# A nanobody against a DUF6292 domain-containing protein

Our target is a DUF6292 domain-containing protein from Pseudonocardiaceae.

Target sequence: MDADTTDDLSRGLAAYVHAVAKALDVPVEGTTCEVSDTATAYLALATRLANYPDHDLMLVWSEQHGWEAAVETEPGVVTEVIAYFGDEPLPEPGQVLAFVRAIVEGRHWGGSRPTFSTVDNRRELAARSSRYITGRDSDT

Starting nanobody, numbered sequentially along its chain: QVQLVESGGGLVQAGGSLRLSCAASGFTSSILGTYWYRQAPGKEREWVAAIAANIDWTEYADSVKGRFTISRDNAKNTVYLQMNSLKPEDTAVYYCYVLSRRVYWGQGTQVTVSA

Modelled complex:
Amino acid sequence: MDADTTDDLSRGLAAYVHAVAKALDVPVEGTTCEVSDTATAYLALATRLANYPDHDLMLVWSEQHGWEAAVETEPGVVTEVIAYFGDEPLPEPGQVLAFVRAIVEGRHWGGSRPTFSTVDNRRELAARSSRYITGRDSDT
Amino acid sequence: QVQLVESGGGLVQAGGSLRLSCAASGFTSSILGTYWYRQAPGKEREWVAAIAANIDWTEYADSVKGRFTISRDNAKNTVYLQMNSLKPEDTAVYYCYVLSRRVYWGQGTQVTVSA
């Protein structure tokens, strides 16, 4: 894995995650994004589930599994995965909003946890996420 | 108190048009999206259209694509469903649905399309 691909993915993934955050009304301070040995991201949502009223809902992204919805049952210690998005690692922000809607409604979304190939995947992820780097969100 | 006020339903001949409105008020948390569902007699409620509140994103059920258009007026906190080329199978109660901190449903407005 070369440094140029990692840098490209870091910029694209951050821009993509911020586009998703905008759809979910998550401020920048509620996001994290890390590209190192693994590529991951995290969004802290204000929405809470009826069956987890004392726990914040969050979205977790990884290059291996895509988006997952989870609750943090002990802050900083224990998370419980509620649902997996499915067979698309970079869904459009509106699709991620639809995913959150399904979870809030208590509907099952998708199936088992996907596993995406991490062999030579980062060039494709960087290319796909780079469209979010415009500096203008959904204005265009 | 949160309120969703639906309007614009009625009786129309096939091929005609109607515009439904969903006016939202009393929300203290951000609205994330607004959705139209419909329920025909003897059938389950089905999704029709969606519009995101914070990004330029809309979706439609395949059965209404090209005929229905969802739009929003953020100044009025109102979402519209323009229904063109109406068919008898579009006959249903149409429900407004808002996602915020939780889900809110309207009471529904009847749309009847005569042959």
């Amino acid at each position: 894995m070369d440094a140029d691909t990692t840098d490209d993915l870091s910029r694209g993934l951050a821009a993509y995650v911020h586009a998703v955050a905008k759809a979910l009304d998550v401020p920048v301070e509620g996001t994290t994004c890390e590209v190192s040995d693994t590529a991951t991201a995290y969004l802290a949502l204000a929405t809470r589930l009826a069956n987890y009223p004392d726990h914040d809902l969050m979205l977790v992204w990884s290059e291996q599994h895509g988006w997952e919805a989870a609750v943090e049952t002990e802050p900083g210690v224990v998370t419980e995965v509620i649902a997996y998005f499915g067979d698309e690692p970079l869904p459009e922000p509106g699709q991620v909003l639809a995913f959150v809607r399904a979870i809030v409604e208590g509907r099952h979304w998708g199936g088992s946890r996907p596993t995406f190939s991490t062999v030579d995947n980062r060039r494709e992820l960087a290319a796909r996420s780079s469209r979010y780097i415009t500096g203008r969100d959904s204005d265009t | 108190q949160v309120q969703l006020v639906e309007s614009g339903g009625g009786l129309v001949q096939a091929g005609g048009s109607l515009r439904l409105s969903c006016a939202a008020s009393g929300f203290t948390s951000s609205i994330l999206g607004t959705y139209w569902y419909r329920q025909a007699p003897g059938k389950e409620r089905e999704w029709v259209a969606a519009i995101a509140a914070n990004i330029d994103w809309t979706e439609y059920a395949d059965s209404v694509k090209g005929r229905f258009t969802i739009s929003r007026d953020n100044a009025k906190n109102t979402v519209y469903l323009q229904m063109n080329s109406l068919k008898p199978e579009d006959t249903a109660v149409y429900y407004c649905y808002v996602l915020s901190r939780r889900v809110y449903w309207g009471q529904g407005t009847q749309v009847t399309v005569s042959a």

Every structure and binding change we discuss is a computational prediction, not an experimental observation.

## 1. Tyrosine in place of Asp56

Our first template is the starting nanobody, and we put tyrosine in place of Asp56 in CDR2. The mutant ranks far worse. The aspartate makes no consistent contact with the target, yet with tyrosine the model cannot place the nanobody reliably. The contacts don't explain this, though an effect on the loop's shape is possible. We keep the aspartate.

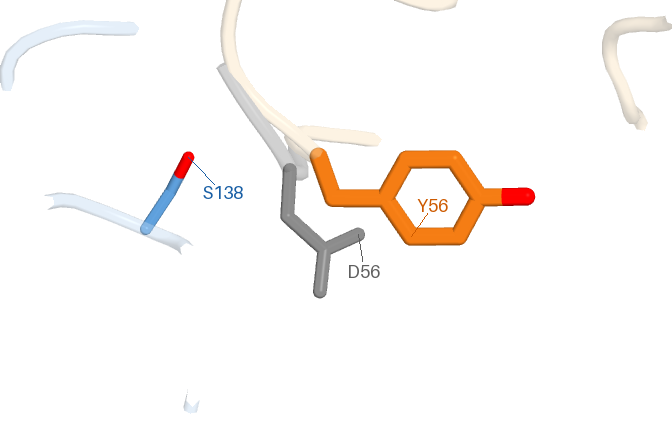
Tyrosine (orange) in place of Asp56 (gray), overlaid on the template's pose, with target Ser138 (blue). Dashes in these pictures mark polar contacts in a single prediction; some don't hold up in repeat predictions, and the text doesn't count them.

## 2. Glutamate in place of Tyr35

With glutamate in place of Tyr35 in CDR1, predicted binding is sharply reduced. In the template, the tyrosine lies against the target's Arg101; the mutant has no dependable binding mode. You might expect an acid to suit an arginine, but a broad ring probably offers that long side chain a surface that glutamate cannot. Tyr35 stays.

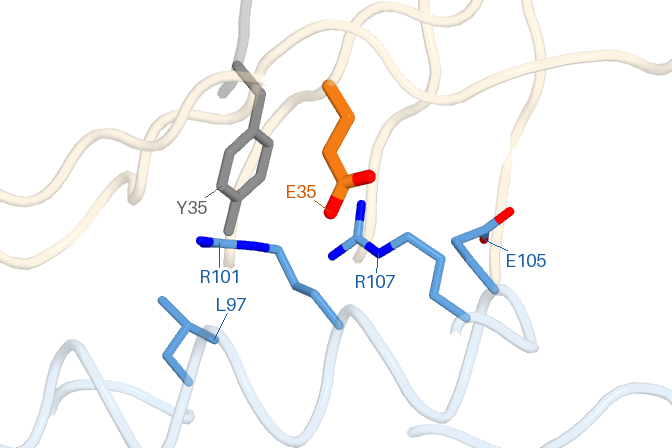
Glutamate in place of Tyr35, with target Leu97, Arg101, Glu105 and Arg107.

## 3. Tyrosine in place of Ser30

Still in CDR1, we try tyrosine in place of Ser30, and it comes out far behind in the prediction. The serine sits against the target's Asp25 and hydrogen-bonds to it. With tyrosine, the complex becomes uncertain. Both residues carry a hydroxyl, but tyrosine holds it much farther from the backbone, perhaps too far for this close approach. We keep serine.

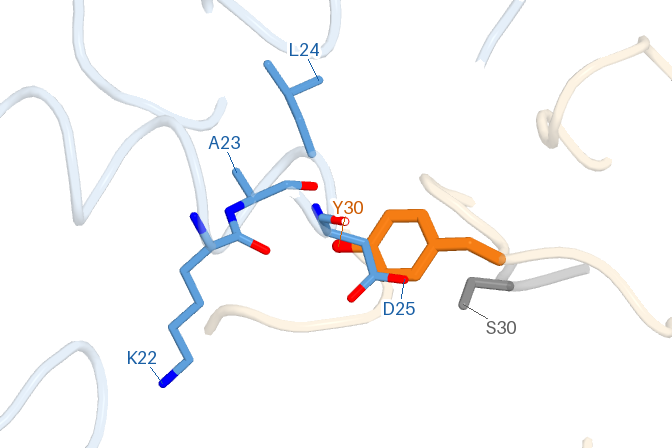
Tyrosine in place of Ser30, overlaid on the template's pose, with target Lys22, Ala23, Leu24 and Asp25.

## 4. Serine in place of Ile55

Serine in place of Ile55, in CDR2, ranks far worse. The isoleucine nestles against the target's Lys22, Ala23 and Pro93, and without it the model finds no convincing arrangement. Alanine, proline and the stem of a lysine all offer hydrocarbon surface, which a small polar serine presumably covers poorly. The template is unchanged.

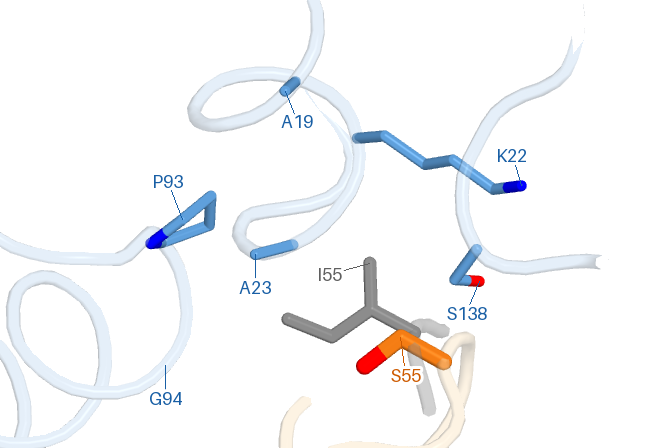
Serine in place of Ile55, overlaid on the template's pose, with target residues including Lys22, Ala23 and Pro93.

## 5. Tryptophan in place of Arg101

Now we move to CDR3 and put tryptophan in place of the nanobody's own Arg101. Predicted binding is improved. The arginine only grazes the target's Thr47 and Arg48, whereas the tryptophan settles against target Leu45, Thr47 and Val100. A large ring plausibly suits this mostly nonpolar patch, and the edit also removes a positive charge near the target's Arg48. This mutant becomes the template.

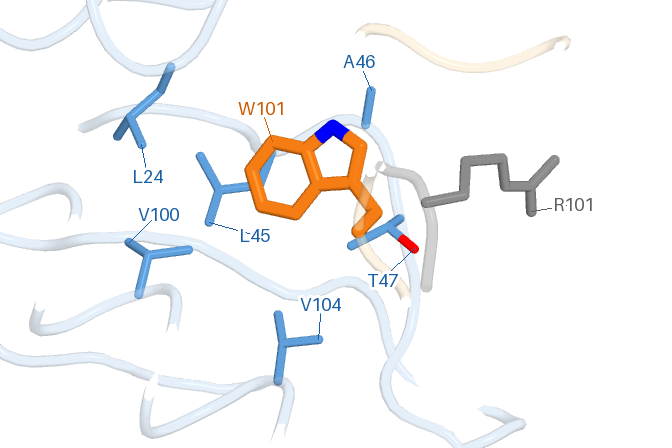
Tryptophan in place of the nanobody's Arg101, with target residues including Leu45, Thr47 and Val100.

## 6. Glutamine in place of Val103

Two residues along CDR3, glutamine in place of Val103 leaves the mutant far behind in the prediction. The valine only brushes the target's Val104 and Glu105, yet the mutant cannot be positioned with confidence. So light a contact hardly explains the loss. Valine favors an extended backbone, so it may help hold the loop in shape. We leave it in.

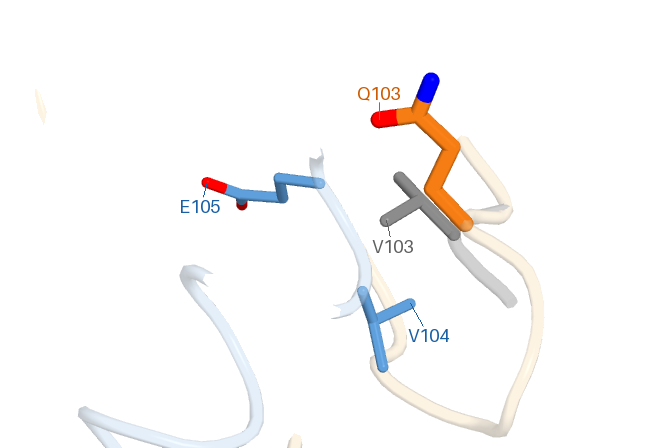
Glutamine in place of Val103, overlaid on the template's pose, with target Val104 and Glu105.

## 7. Phenylalanine in place of Leu99

Next comes phenylalanine in place of Leu99 in CDR3, and this mutant ranks better. The leucine rests on the target's Arg101 and Val104. Phenylalanine keeps those contacts and reaches target Leu97 as well, so the larger ring seems to cover this helix face more fully.

Contacts also appear elsewhere. The nanobody's Asn54 hydrogen-bonds to the backbone of target Lys22, its Trp57 hydrogen-bonds to target Glu92, and its Val103 meets target Glu105. We carry Phe99 forward alongside Trp101.

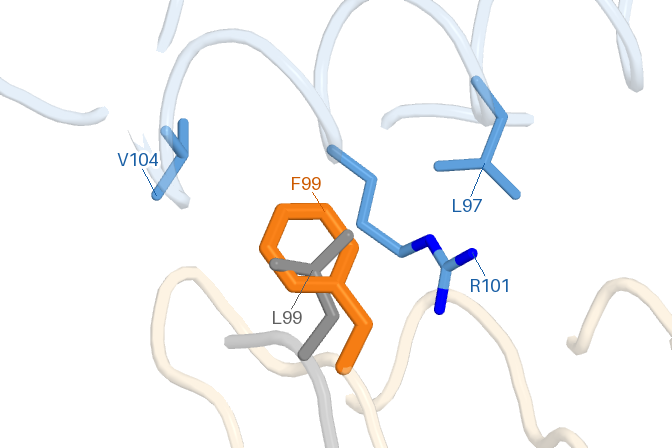
Phenylalanine in place of Leu99, with target Leu97, Arg101 and Val104.

## 8. Tyrosine in place of Asn54

When we put tyrosine in place of Asn54 in CDR2, predicted binding is greatly reduced. The asparagine lies along the target's Lys22 and hydrogen-bonds to its backbone, while the mutant yields no trustworthy complex. One reading is that a bulky, rigid ring cannot be accommodated so close to the target. The template keeps asparagine.

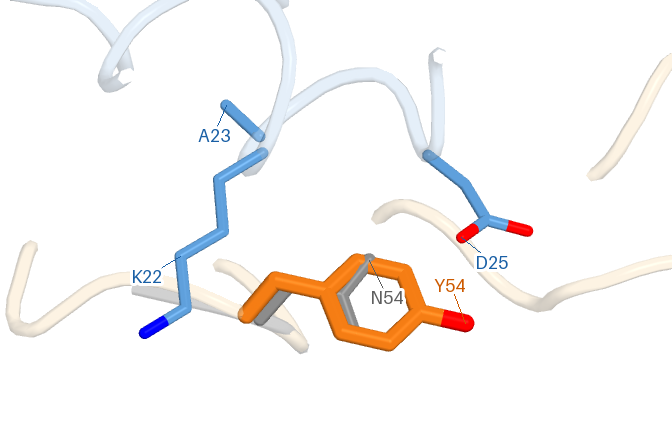
Tyrosine in place of Asn54, overlaid on the template's pose, with target Lys22, Ala23 and Asp25.

## 9. Asparagine in place of Ile55

We return to CDR2's Ile55 and put asparagine in its place. The result ranks far worse. The isoleucine's fit against target Lys22, Ala23 and Pro93 gives way to an uncertain placement. Asparagine is closer to isoleucine in size than serine is, which suggests that nonpolar character matters here as well as bulk. Isoleucine remains.

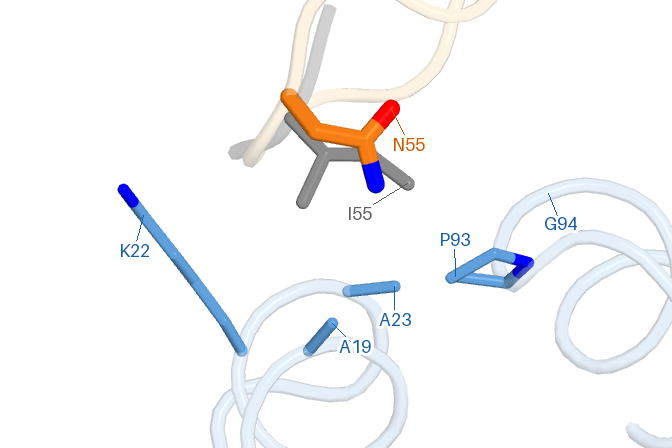
Asparagine in place of Ile55, overlaid on the template's pose, with target residues including Lys22, Ala23 and Pro93.

## 10. Arginine in place of Leu32

Arginine in place of Leu32, in CDR1, comes out far behind in the prediction. The leucine touches the target's Leu24 and Leu97, forming a small hydrophobic cluster. With arginine, the model is unsure how the proteins meet. The likely trouble is that we have swapped a well-matched nonpolar group for a long, charged one that is costly to bury. We stay with leucine.

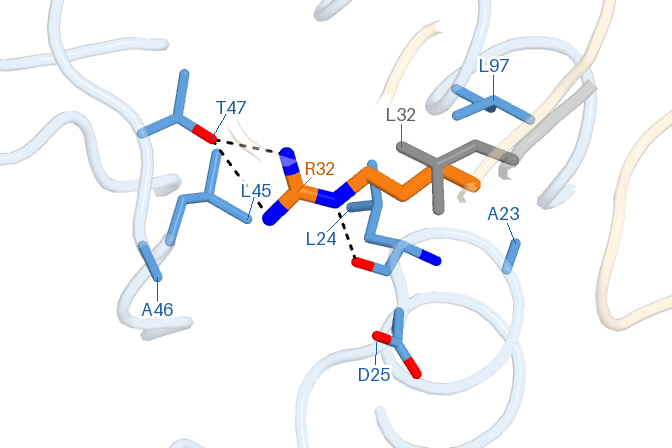
Arginine in place of Leu32, with target residues including Leu24, Leu45 and Leu97.

## 11. Aspartate in place of Ile55

Here we put aspartate in place of Ile55 in CDR2, and predicted binding is heavily reduced. The isoleucine's contacts with target Lys22, Ala23 and Pro93 are replaced by no reliable interface. Even with a lysine nearby, a negative charge does not compensate. Serine, asparagine and aspartate all point toward a need for hydrophobic surface here, so Ile55 stays.

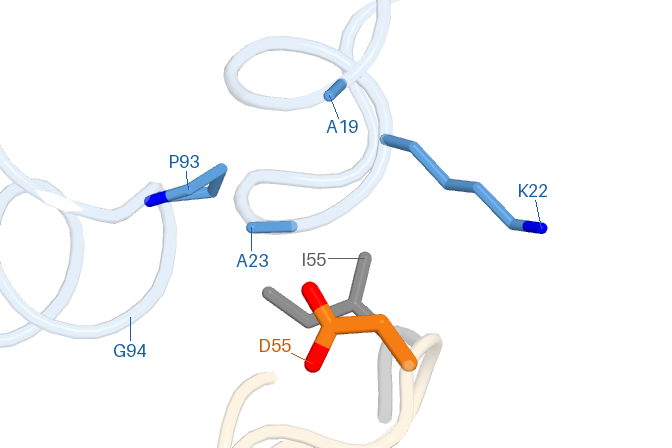
Aspartate in place of Ile55, overlaid on the template's pose, with target residues including Lys22, Ala23 and Pro93.

## 12. Valine in place of Phe99

With valine in place of Phe99 in CDR3, the mutant ranks far worse. The ring spans the target's Leu97, Arg101 and Val104, while valine leaves the binding mode unresolved. Notice that valine, leucine and phenylalanine are all hydrophobic, and the predictions favor them in order of increasing size. Reach appears to matter, and we keep Phe99.

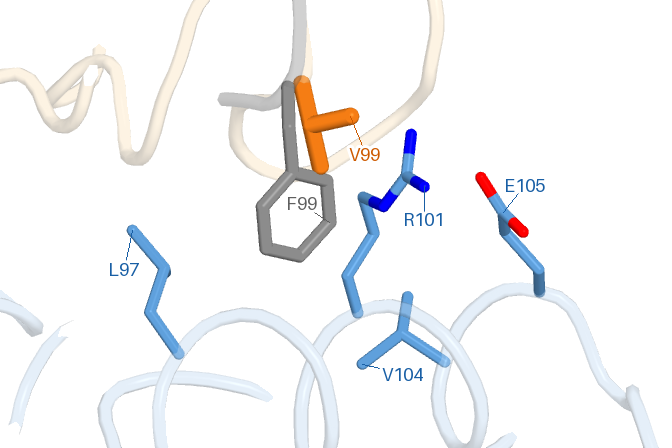
Valine in place of Phe99, overlaid on the template's pose, with target Leu97, Arg101, Val104 and Glu105.

## 13. Proline in place of Leu32

Back in CDR1, proline in place of Leu32 falls far behind in the prediction. Where leucine reaches target Leu24 and Leu97, proline gives no well-defined complex. It is nonpolar, but its side chain curls back onto the backbone, so it probably falls short of those leucines and may also distort the loop. We discard the edit.

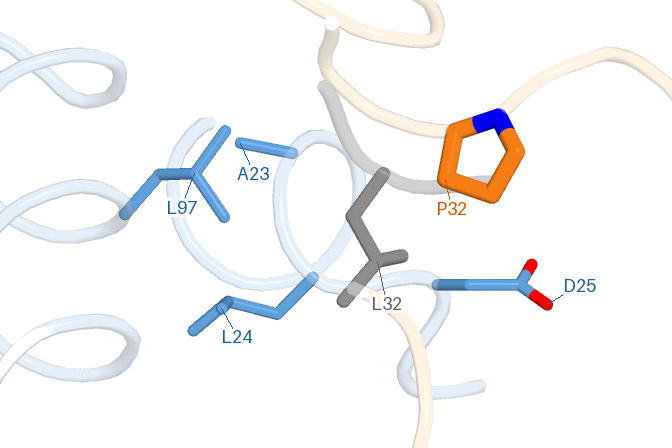
Proline in place of Leu32, overlaid on the template's pose, with target Ala23, Leu24, Asp25 and Leu97.

## 14. Asparagine in place of Leu32

At the same CDR1 position, we try asparagine in place of Leu32. Predicted binding is much reduced. The leucine's contact with target Leu24 and Leu97 again gives way to a doubtful arrangement. Asparagine has roughly leucine's shape but a polar tip. Taken with arginine and proline, this suggests the site needs both reach and nonpolar character. Leu32 is retained.

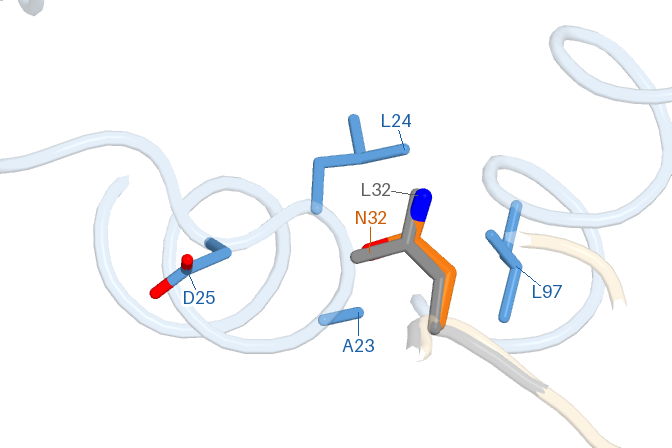
Asparagine in place of Leu32, overlaid on the template's pose, with target Ala23, Leu24, Asp25 and Leu97.

## 15. Glycine in place of Arg102

Now we put glycine in place of Arg102 in CDR3, and the mutant comes out ahead in the prediction. Neither residue makes lasting contact with the target, and the neighboring Trp101 even loses a contact it had been making with target Leu24. So the contacts don't account for the gain. Glycine may let the loop turn more easily, or shedding the charge may help. Gly102 joins Trp101 and Phe99 in the template.

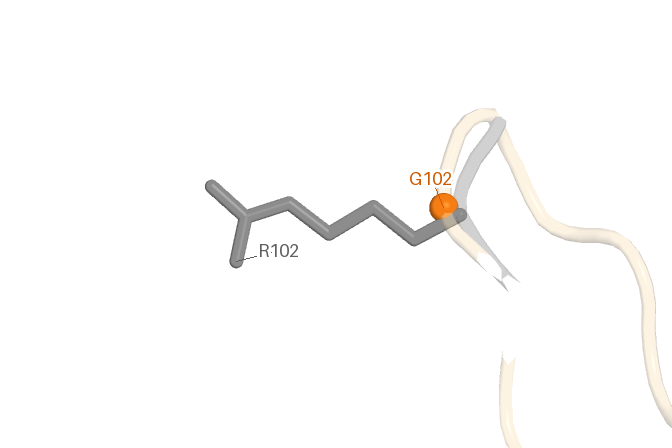
Glycine in place of Arg102, with no target residue close enough to be drawn.

## 16. Glutamate in place of Ala52

Glutamate in place of Ala52, in CDR2, ranks worse. The alanine only skims the target's Leu97, while the glutamate presses against target Gly94 and Leu97. Meanwhile, the nanobody's Trp57 loses its hydrogen bond to target Glu92, and its Trp101 gives up target Val104 while regaining target Leu24. A charged group on this nonpolar surface may be nudging the nanobody out of position. Added contact need not help, and we keep alanine.

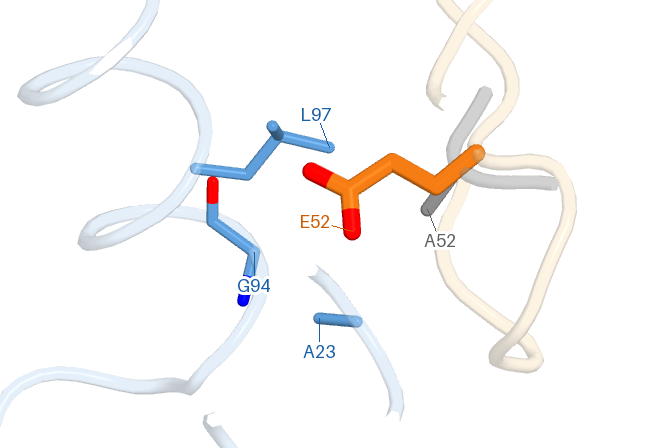
Glutamate in place of Ala52, with target Ala23, Gly94 and Leu97.

## 17. Methionine in place of Asn54

With methionine in place of Asn54 in CDR2, predicted binding is essentially unchanged. The asparagine's hydrogen bond to the backbone of target Lys22 goes, but methionine lies across target Lys22, Ala23 and Asp25. The broader contact may offset the lost bond. That bond therefore looks dispensable, and tyrosine's problem was more likely its rigid bulk. The template keeps Asn54.

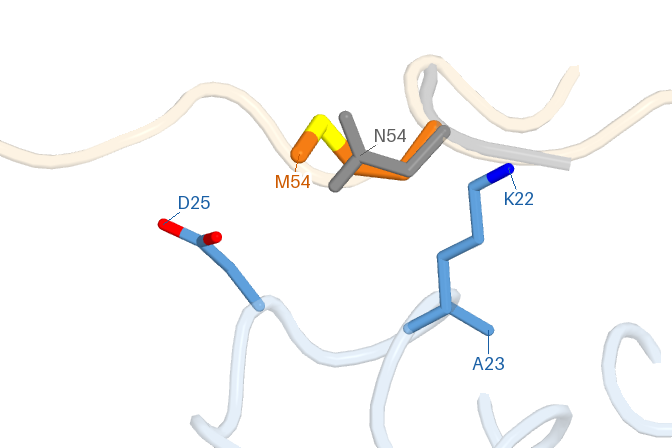
Methionine in place of Asn54, with target Lys22, Ala23 and Asp25.

## What the predictions favor

Our best design carries phenylalanine in place of Leu99, tryptophan in place of Arg101 and glycine in place of Arg102, all in CDR3. It ranks far better than the starting nanobody, and the model is confident in its interface.

Final sequence: QVQLVESGGGLVQAGGSLRLSCAASGFTSSILGTYWYRQAPGKEREWVAAIAANIDWTEYADSVKGRFTISRDNAKNTVYLQMNSLKPEDTAVYYCYVFSWGVYWGQGTQVTVSA

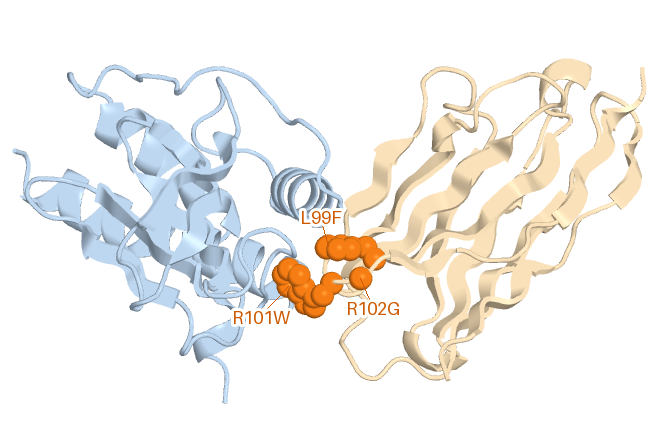
The whole final complex, with the target in pale blue, the nanobody in pale orange and the side chains that differ from the start as orange spheres.

So what does this target want? The predictions favor hydrophobic coverage of a largely helical surface. In CDR3, that means large aromatics: Phe99 against target Leu97, Arg101 and Val104, and Trp101 against target Leu45, Thr47, Val100 and Val104. In the other loops, it means aliphatic side chains: Leu32 against target Leu24 and Leu97, and Ile55 against target Lys22, Ala23 and Pro93.

The target's charged residues are met by uncharged partners. Its Asp25 takes a hydrogen bond from the nanobody's small Ser30, and its Arg101 lies against the ring of the nanobody's Tyr35. The nanobody's Tyr37, in the framework, and Tyr97 hydrogen-bond to that same arginine. Tyr97 also bonds to target Glu105, and Trp57 to target Glu92, although we have not varied these three aromatics.

On the nanobody, the predictions accept asparagine or methionine at 54 and prefer glycine to arginine at 102. They disfavor polar or charged residues at 32 and 55, proline at 32, a small side chain at 99, glutamate at 35 or 52, and tyrosine at 30 or 54. They also favor keeping Asp56 and Val103, where even a position with little or no contact proves sensitive to an edit.